Editing a minibinder against ClpS

The surface covered by this binder is a mostly helical patch on the ATP-dependent Clp protease adapter protein ClpS. It offers methionines, valines and a tyrosine for nonpolar packing, alongside acidic, basic and polar side chains. The binder was a three-helix miniprotein of 69 residues. All structures and binding effects described here were computed, and would need confirming by experiment.

Target sequence: MAAITLPDTSFETVGGFREDLAPLYNVVFHNDDATTMEFVVFILVSLYQHEIDSAVRLMYEVHSTGAAVVATLPLEVAELKKDQTHAAARSKRYPLTCTIEPA

Starting binder sequence: DNEEEKRKLYNMLVRFLEPVERFMRRNGRFSRRDRRLASDLRGLLRDMEDNPGSYSEYLEEFMRILRRN

Co-folded model of the target and the binder:
Amino acid sequence: MAAITLPDTSFETVGGFREDLAPLYNVVFHNDDATTMEFVVFILVSLYQHEIDSAVRLMYEVHSTGAAVVATLPLEVAELKKDQTHAAARSKRYPLTCTIEPA
Amino acid sequence: DNEEEKRKLYNMLVRFLEPVERFMRRNGRFSRRDRRLASDLRGLLRDMEDNPGSYSEYLEEFMRILRRN
């Protein structure tokens, strides 16, 4: 649940109420032929805090359709998650790639 | 407890197998990997129905299926 109030930013608010919210970005995983299904599920659970049910479904969506949105986050957080995903994948020599796009 | 966890895992696997089989049925381009995955999942589900194993043994087998695919 998101609070839409402007807690600290006072309220000379002009009805730009939603303009105080940070823009959101999708983190998108892309399919490849070398990253195992197990590794994708592991990352979705450990780094993105998905439950195992949703992680398995997202993993198979990536496999079957080529890509899936796995998170929607503020830009700075999405960039951090992307970097963490790539670092974890490359430490295991997997080519798993994710990108960021506006939600 | 252990029975509840096994039942949850079983139901999750049934829900996971459904889109795998749907994808294979609707696409002429599915791979040997997809066929192996479906076969392995069906085997695991059958093993769980015949059921002397523990939750952790079935979960380990599921993770092995994912690792080889």

In the starting model, the binder's first helix placed M12 and R15 at target D53, F16 on target V56, M59 and Y60, V20 on target Y60, and F23 on target S64. From the second helix, R33, D34 and L37 met target D33, H63 and M37, respectively. The third helix set F62 on target V56, L66 on target M37, E38 and V41, and R67 on target E38. Each mutant was made from, and compared with, the best design so far, called the reference.

Introducing M12Q into the starting design greatly loosened its predicted grip on the target. Binder M12, in the first helix, had rested against target D53, whereas the mutant could not be placed reliably on ClpS. Glutamine is close to methionine in length but ends in a polar amide, so reach alone was apparently not enough here.

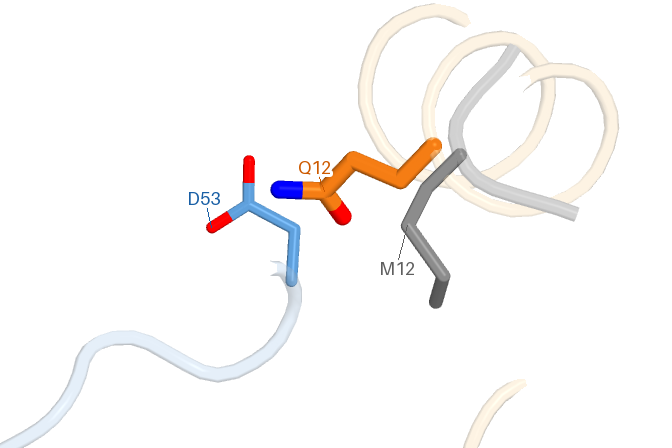
Binder edit M12Q beside target D53, with the old side chain gray, the new one orange and the target's residues blue. Dashes in these pictures mark polar contacts in a single prediction; the description keeps to bonds found in a majority of the models.

For D34M, predicted affinity fell far below the reference. Binder D34, in the second helix, had formed a hydrogen bond with target H63, and with methionine there no dependable complex emerged. Methionine cannot reproduce a carboxylate's hydrogen bonding, which suggests that this polar link helped position the helix.

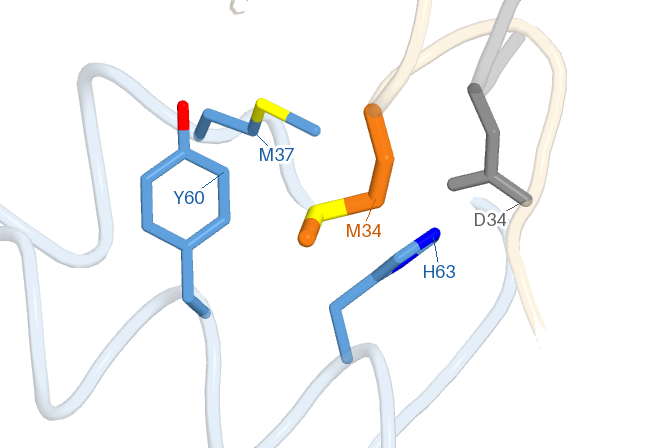
Binder edit D34M with target M37, Y60 and H63.

Modeling suggested that R67F, in the third helix, made binding much weaker. The arginine had lain against target E38, and the mutant's placement was uncertain. A flexible, positive side chain is a natural neighbor for glutamate, and a rigid, uncharged ring was probably a poor substitute.

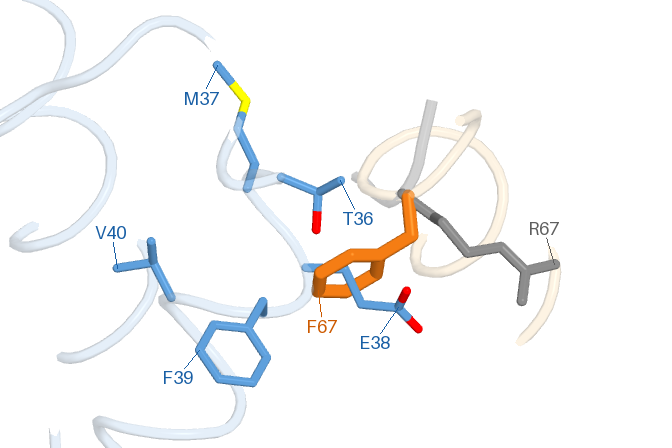
Binder edit R67F, laid onto the reference pose, with target T36, M37, E38, F39 and V40.

Putting L66M into the reference sharply weakened its computed hold. Binder L66 had nestled among target M37, E38 and V41, with a hydrogen bond between its backbone and that of E38. The mutant had no convincing bound arrangement. Since both residues are hydrophobic, the site may have depended on leucine's compact, branched shape.

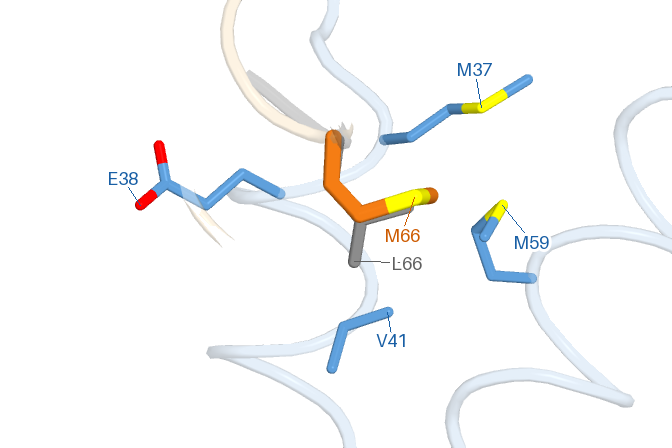
Binder edit L66M, laid onto the reference pose, with target M37, E38, V41 and M59.

With M12K, expected affinity declined steeply. Lysine might seem a good partner for target D53, which the methionine had touched, yet no trustworthy complex was found. As with glutamine, a polar tip may have been unwelcome. A nearby acid does not by itself make a position suitable for a positive charge.

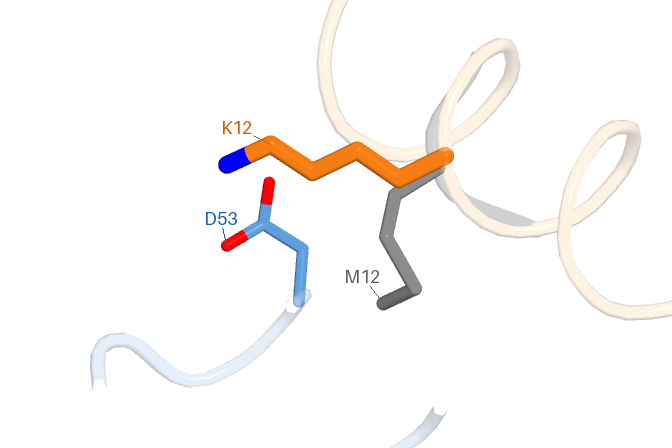
Binder edit M12K beside target D53.

The model indicated that M12I, F62W and L66Q together loosened binding severely. Binder M12 had contacted target D53, F62 had covered target V56, and L66 had sat by target M37, E38 and V41. The new contacts could not be established. Tryptophan's bulk or glutamine's polarity could have disturbed the third helix's fit, but the three edits could not be judged separately.

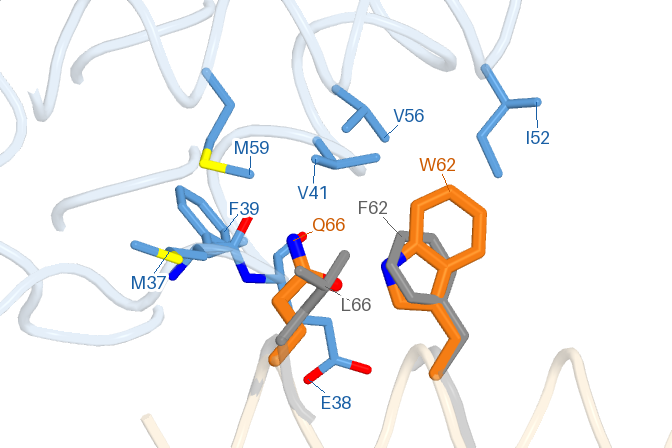
Binder edits L66Q and F62W, laid onto the reference pose, with target residues including M37, E38, V41 and V56.

Grafting K8R, E18G and R33K onto the reference improved its predicted grip. Binder positions 8 and 18, in the first helix, had no consistent contact with the target before or after. In the second helix, K33 gave up the hydrogen bond that R33 had made to the backbone of target D33, and elsewhere binder F16 lost touch with target M59. These contacts did not explain the gain, and no single edit could be credited. All three were carried forward in the new reference.

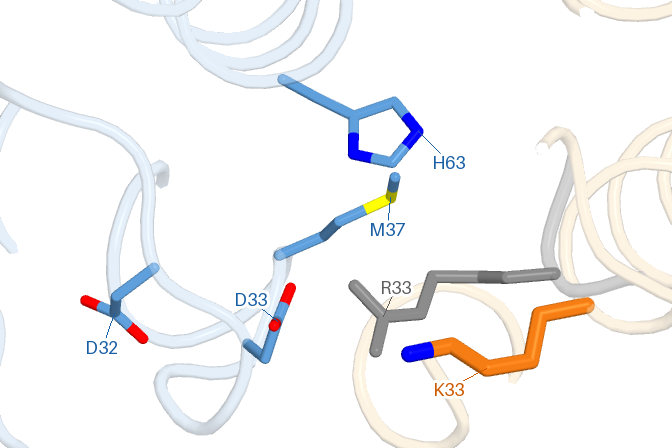
Binder edit R33K with target D32, D33, M37 and H63.

Computed affinity for M12T declined from this reference, so methionine stayed. Binder M12 now reached both D53 and V56 on the target, while the shorter threonine touched only D53. Binder F16 regained target M59, but that did not compensate. Together with the glutamine and lysine mutants, this suggested that position 12 needed both length and nonpolar character.

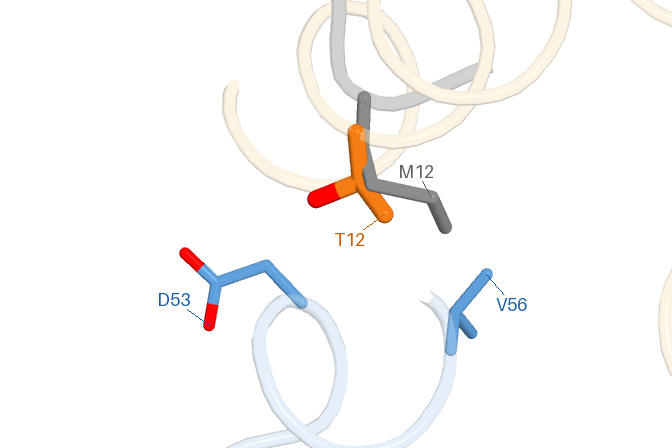
Binder edit M12T with target D53 and V56.

The modeled complex suggested that F23H left binding about the same. In the first helix, histidine lay against target Y60 and S64 just as phenylalanine had, so a smaller, more polar ring seemed able to do the same job. The reference kept F23.

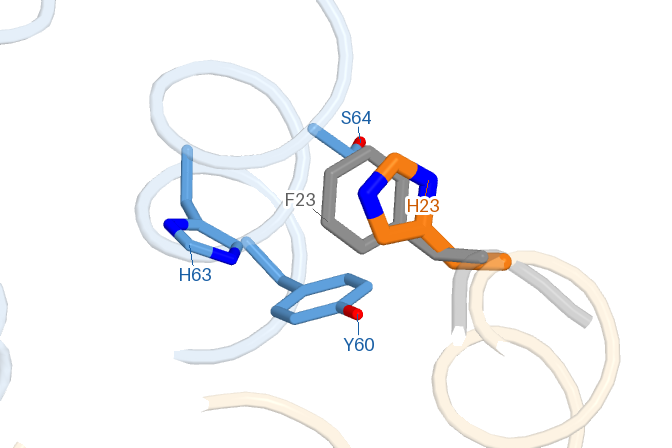
Binder edit F23H with target Y60, H63 and S64.

Adding N69Q strengthened the binder's predicted hold. This last residue, in the loop after the third helix, touched target M37 in both forms, but binder L66 gained a contact with target M59. Glutamine's extra methylene may have let the end of the helix settle more snugly, an effect felt beyond the edited residue. The mutant became the reference.

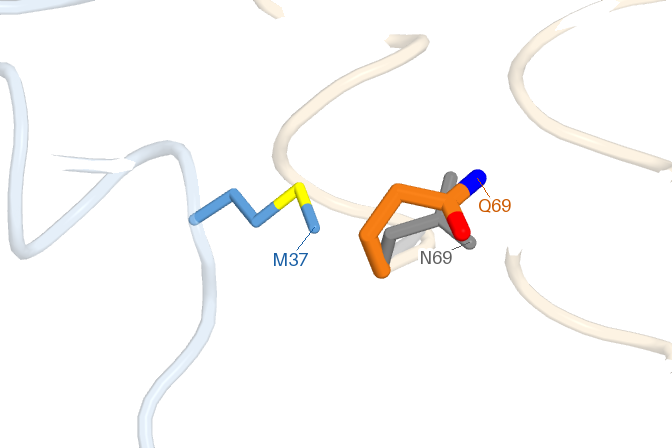
Binder edit N69Q beside target M37.

For V20M, F62N and M63Y combined, predicted affinity dropped far below the reference. Binder V20 had met target Y60, F62 target V56, and M63 target E38 and V41. The mutant had no well-defined position on ClpS. Replacing a ring with a small amide probably removed nonpolar packing, while the two larger side chains may have crowded the interface, but their shares of the loss were unknown.

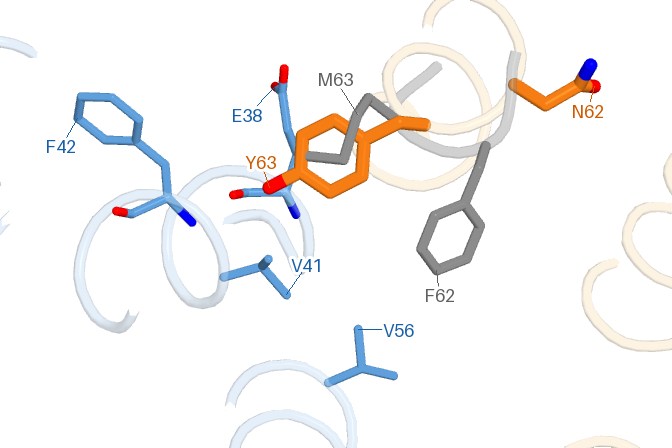
Binder edits M63Y and F62N, laid onto the reference pose, with target E38, V41, F42 and V56.

Modeling pointed to much looser binding for L66Y. The leucine had fitted against target M37, E38 and M59 while keeping its backbone hydrogen bond, and tyrosine yielded no reliable complex. The ring was probably too large. With methionine also disfavored, the site appeared selective for shape.

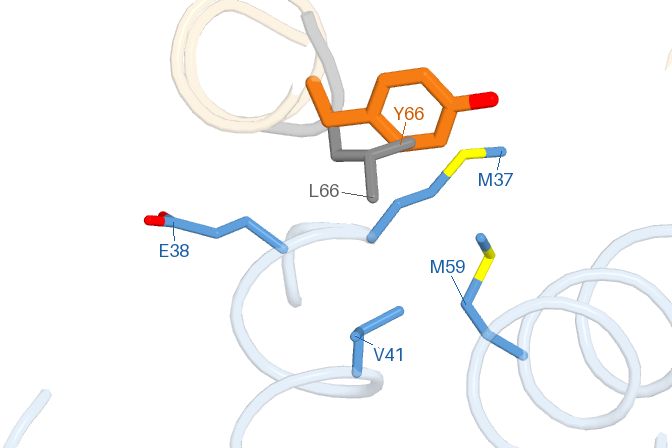
Binder edit L66Y, laid onto the reference pose, with target M37, E38, V41 and M59.

Placing P19M in the reference greatly tightened its predicted grip. Proline, in the first helix, had only grazed target Y60, whereas methionine lay against both R57 and Y60 of the target. A long, flexible side chain can cover a tyrosine ring and the hydrocarbon stem of an arginine. Removing proline, which lacks the backbone NH used in helical hydrogen bonds, may also have steadied the helix. This edit was carried forward.

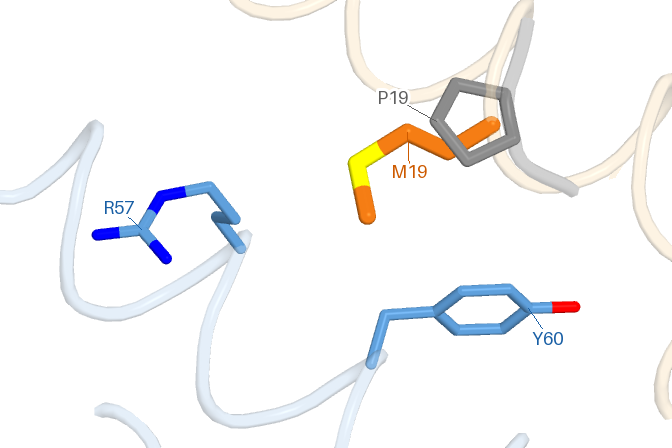
Binder edit P19M with target R57 and Y60.

Expected affinity fell sharply with R15E, V20R and F23M, all in the first helix. Binder R15 had formed a salt bridge with target D53, V20 had touched target Y60, and F23 had covered target Y60 and S64. No credible bound arrangement remained. Setting one acid beside another, putting a charge at a packing position and removing a ring were all plausible causes.

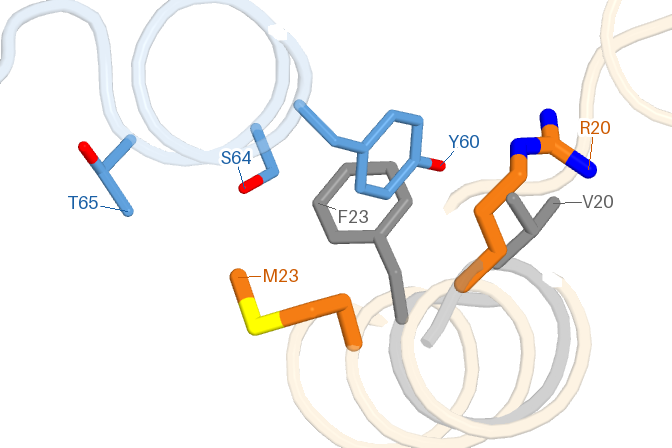
Binder edits F23M and V20R, laid onto the reference pose, with target Y60, S64 and T65.

The modeled complex suggested that M12S, F16I and F23W together weakened binding greatly. Binder S12 kept target D53 but lost V56, and binder I16 kept target V56 but lost M59 and Y60. Binder W23 still met target Y60 and S64. On the third helix, L66 also lost its backbone hydrogen bond to target E38. Thinner packing at positions 12 and 16 was a likely explanation, although this mutant did not isolate either edit.

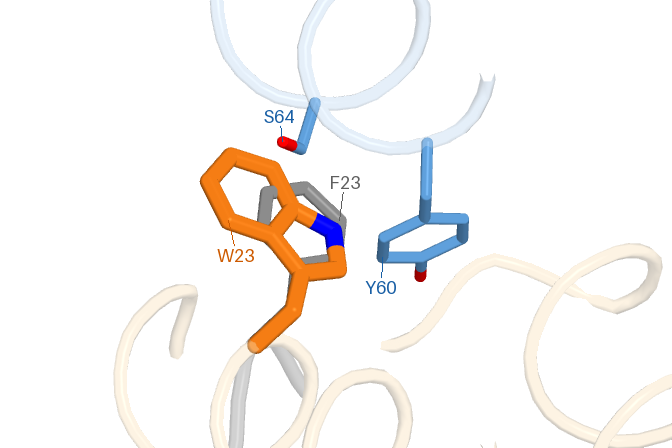
Binder edit F23W with target Y60 and S64.

Swapping in R67T markedly loosened the computed grip, leaving it far weaker than the reference. By this stage binder R67 both lay against target E38 and formed a salt bridge with it, while threonine only brushed target T36 and E38. Neither threonine nor the earlier phenylalanine offered a long, positive side chain, which was probably what this glutamate favored.

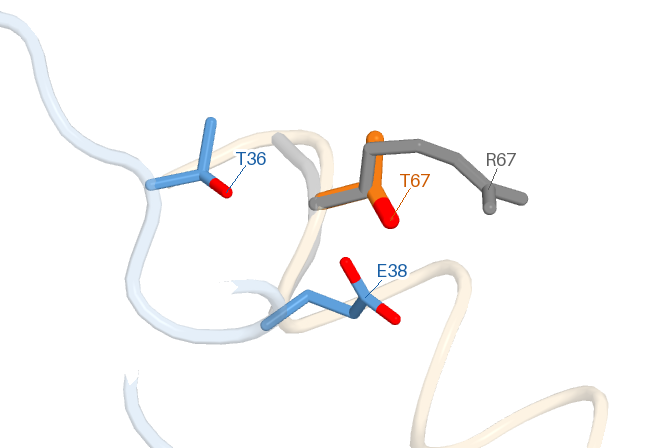
Binder edit R67T with target T36 and E38.

For R15E, L66V and Q69M, predicted affinity showed a large decline. The reference had binder R15 paired with target D53, L66 among target M37, E38, V41 and M59, and Q69 on target M37. The mutant could not be positioned with any certainty. Charge repulsion and valine's shorter reach may both have contributed, but none of these edits was tested alone.

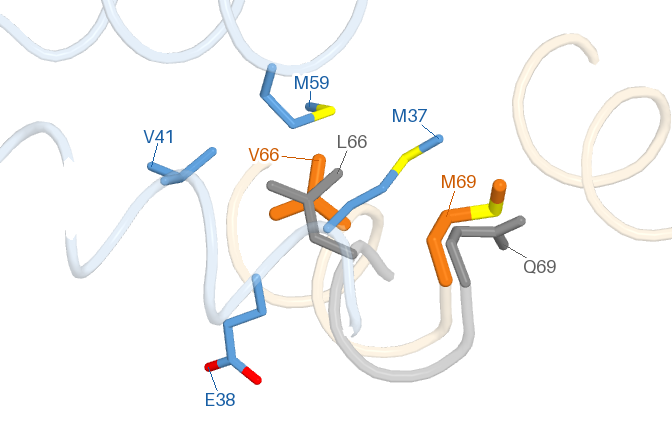
Binder edits L66V and Q69M with target M37, E38, V41 and M59.

Modeling F23H again, now alongside binder M19 and Q69, suggested essentially no change in binding. Both rings contacted target Y60 and S64, so the tolerance seen earlier survived a new neighbor one helical turn away. Phenylalanine was again retained.

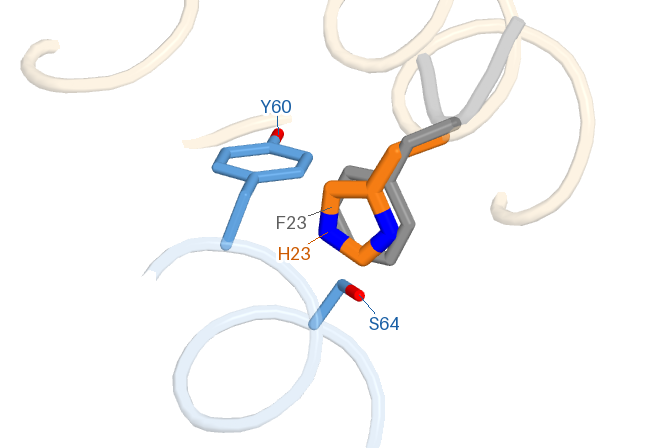
Binder edit F23H with target Y60 and S64.

Grafting F16Q, F62N and L66K onto the reference severely weakened its predicted hold. Binder F16 had spanned target V56, M59 and Y60, F62 had shared target V56, and L66 had covered target M37, E38, V41 and M59. No dependable complex was obtained. Making all three polar or charged probably stripped away much of the nonpolar face that matched ClpS.

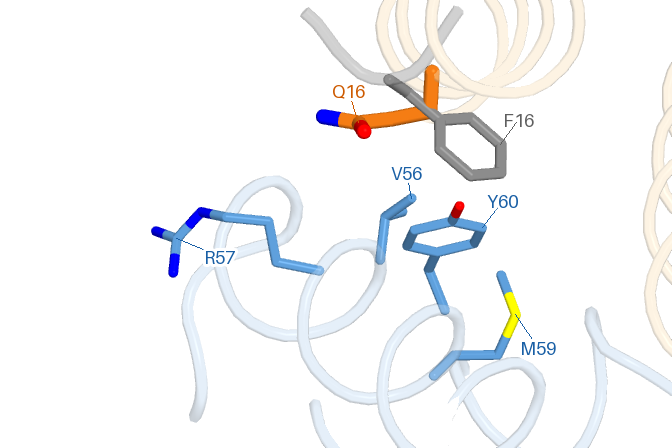
Binder edit F16Q with target V56, R57, M59 and Y60.

The best design overall carried K8R, E18G, P19M, R33K and N69Q. It was predicted to bind far better than the start, and its interface was modeled with confidence.

Final binder sequence: DNEEEKRRLYNMLVRFLGMVERFMRRNGRFSRKDRRLASDLRGLLRDMEDNPGSYSEYLEEFMRILRRQ

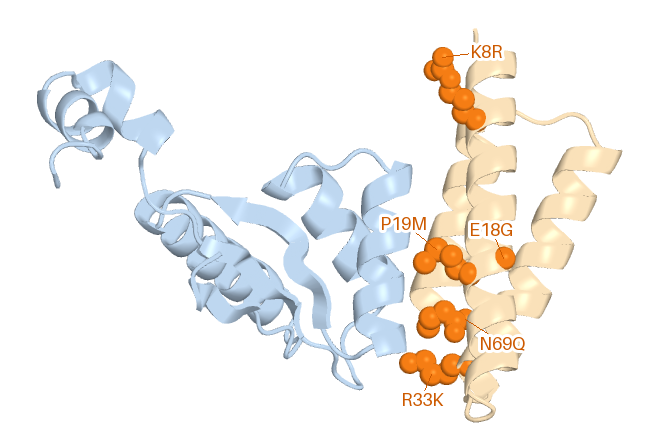
The whole final complex, with the target pale blue, the binder pale orange and the side chains that differ from the start as orange spheres.

The predictions favored a binder that covers target M37, V41, V56, M59 and Y60 with well-fitted nonpolar side chains. Single edits supported leucine at binder position 66 and methionine at 12 and 19. Binder F16, V20 and F62 belonged to the same face but were changed only in combinations, and binder L37, on target M37, was never edited. Position 23 accepted either phenylalanine or histidine, and glutamine was preferred to asparagine at 69.

Around that face, the predictions favored matched polar partners: binder D34 hydrogen bonding to target Y60 and H63, binder R67 pairing with target E38 and, on less direct evidence, binder R15 pairing with target D53. They argued against removing those partners or reversing their charge, putting a short or polar residue at 12, keeping proline at 19, or replacing the leucine at 66, even with another hydrophobic side chain.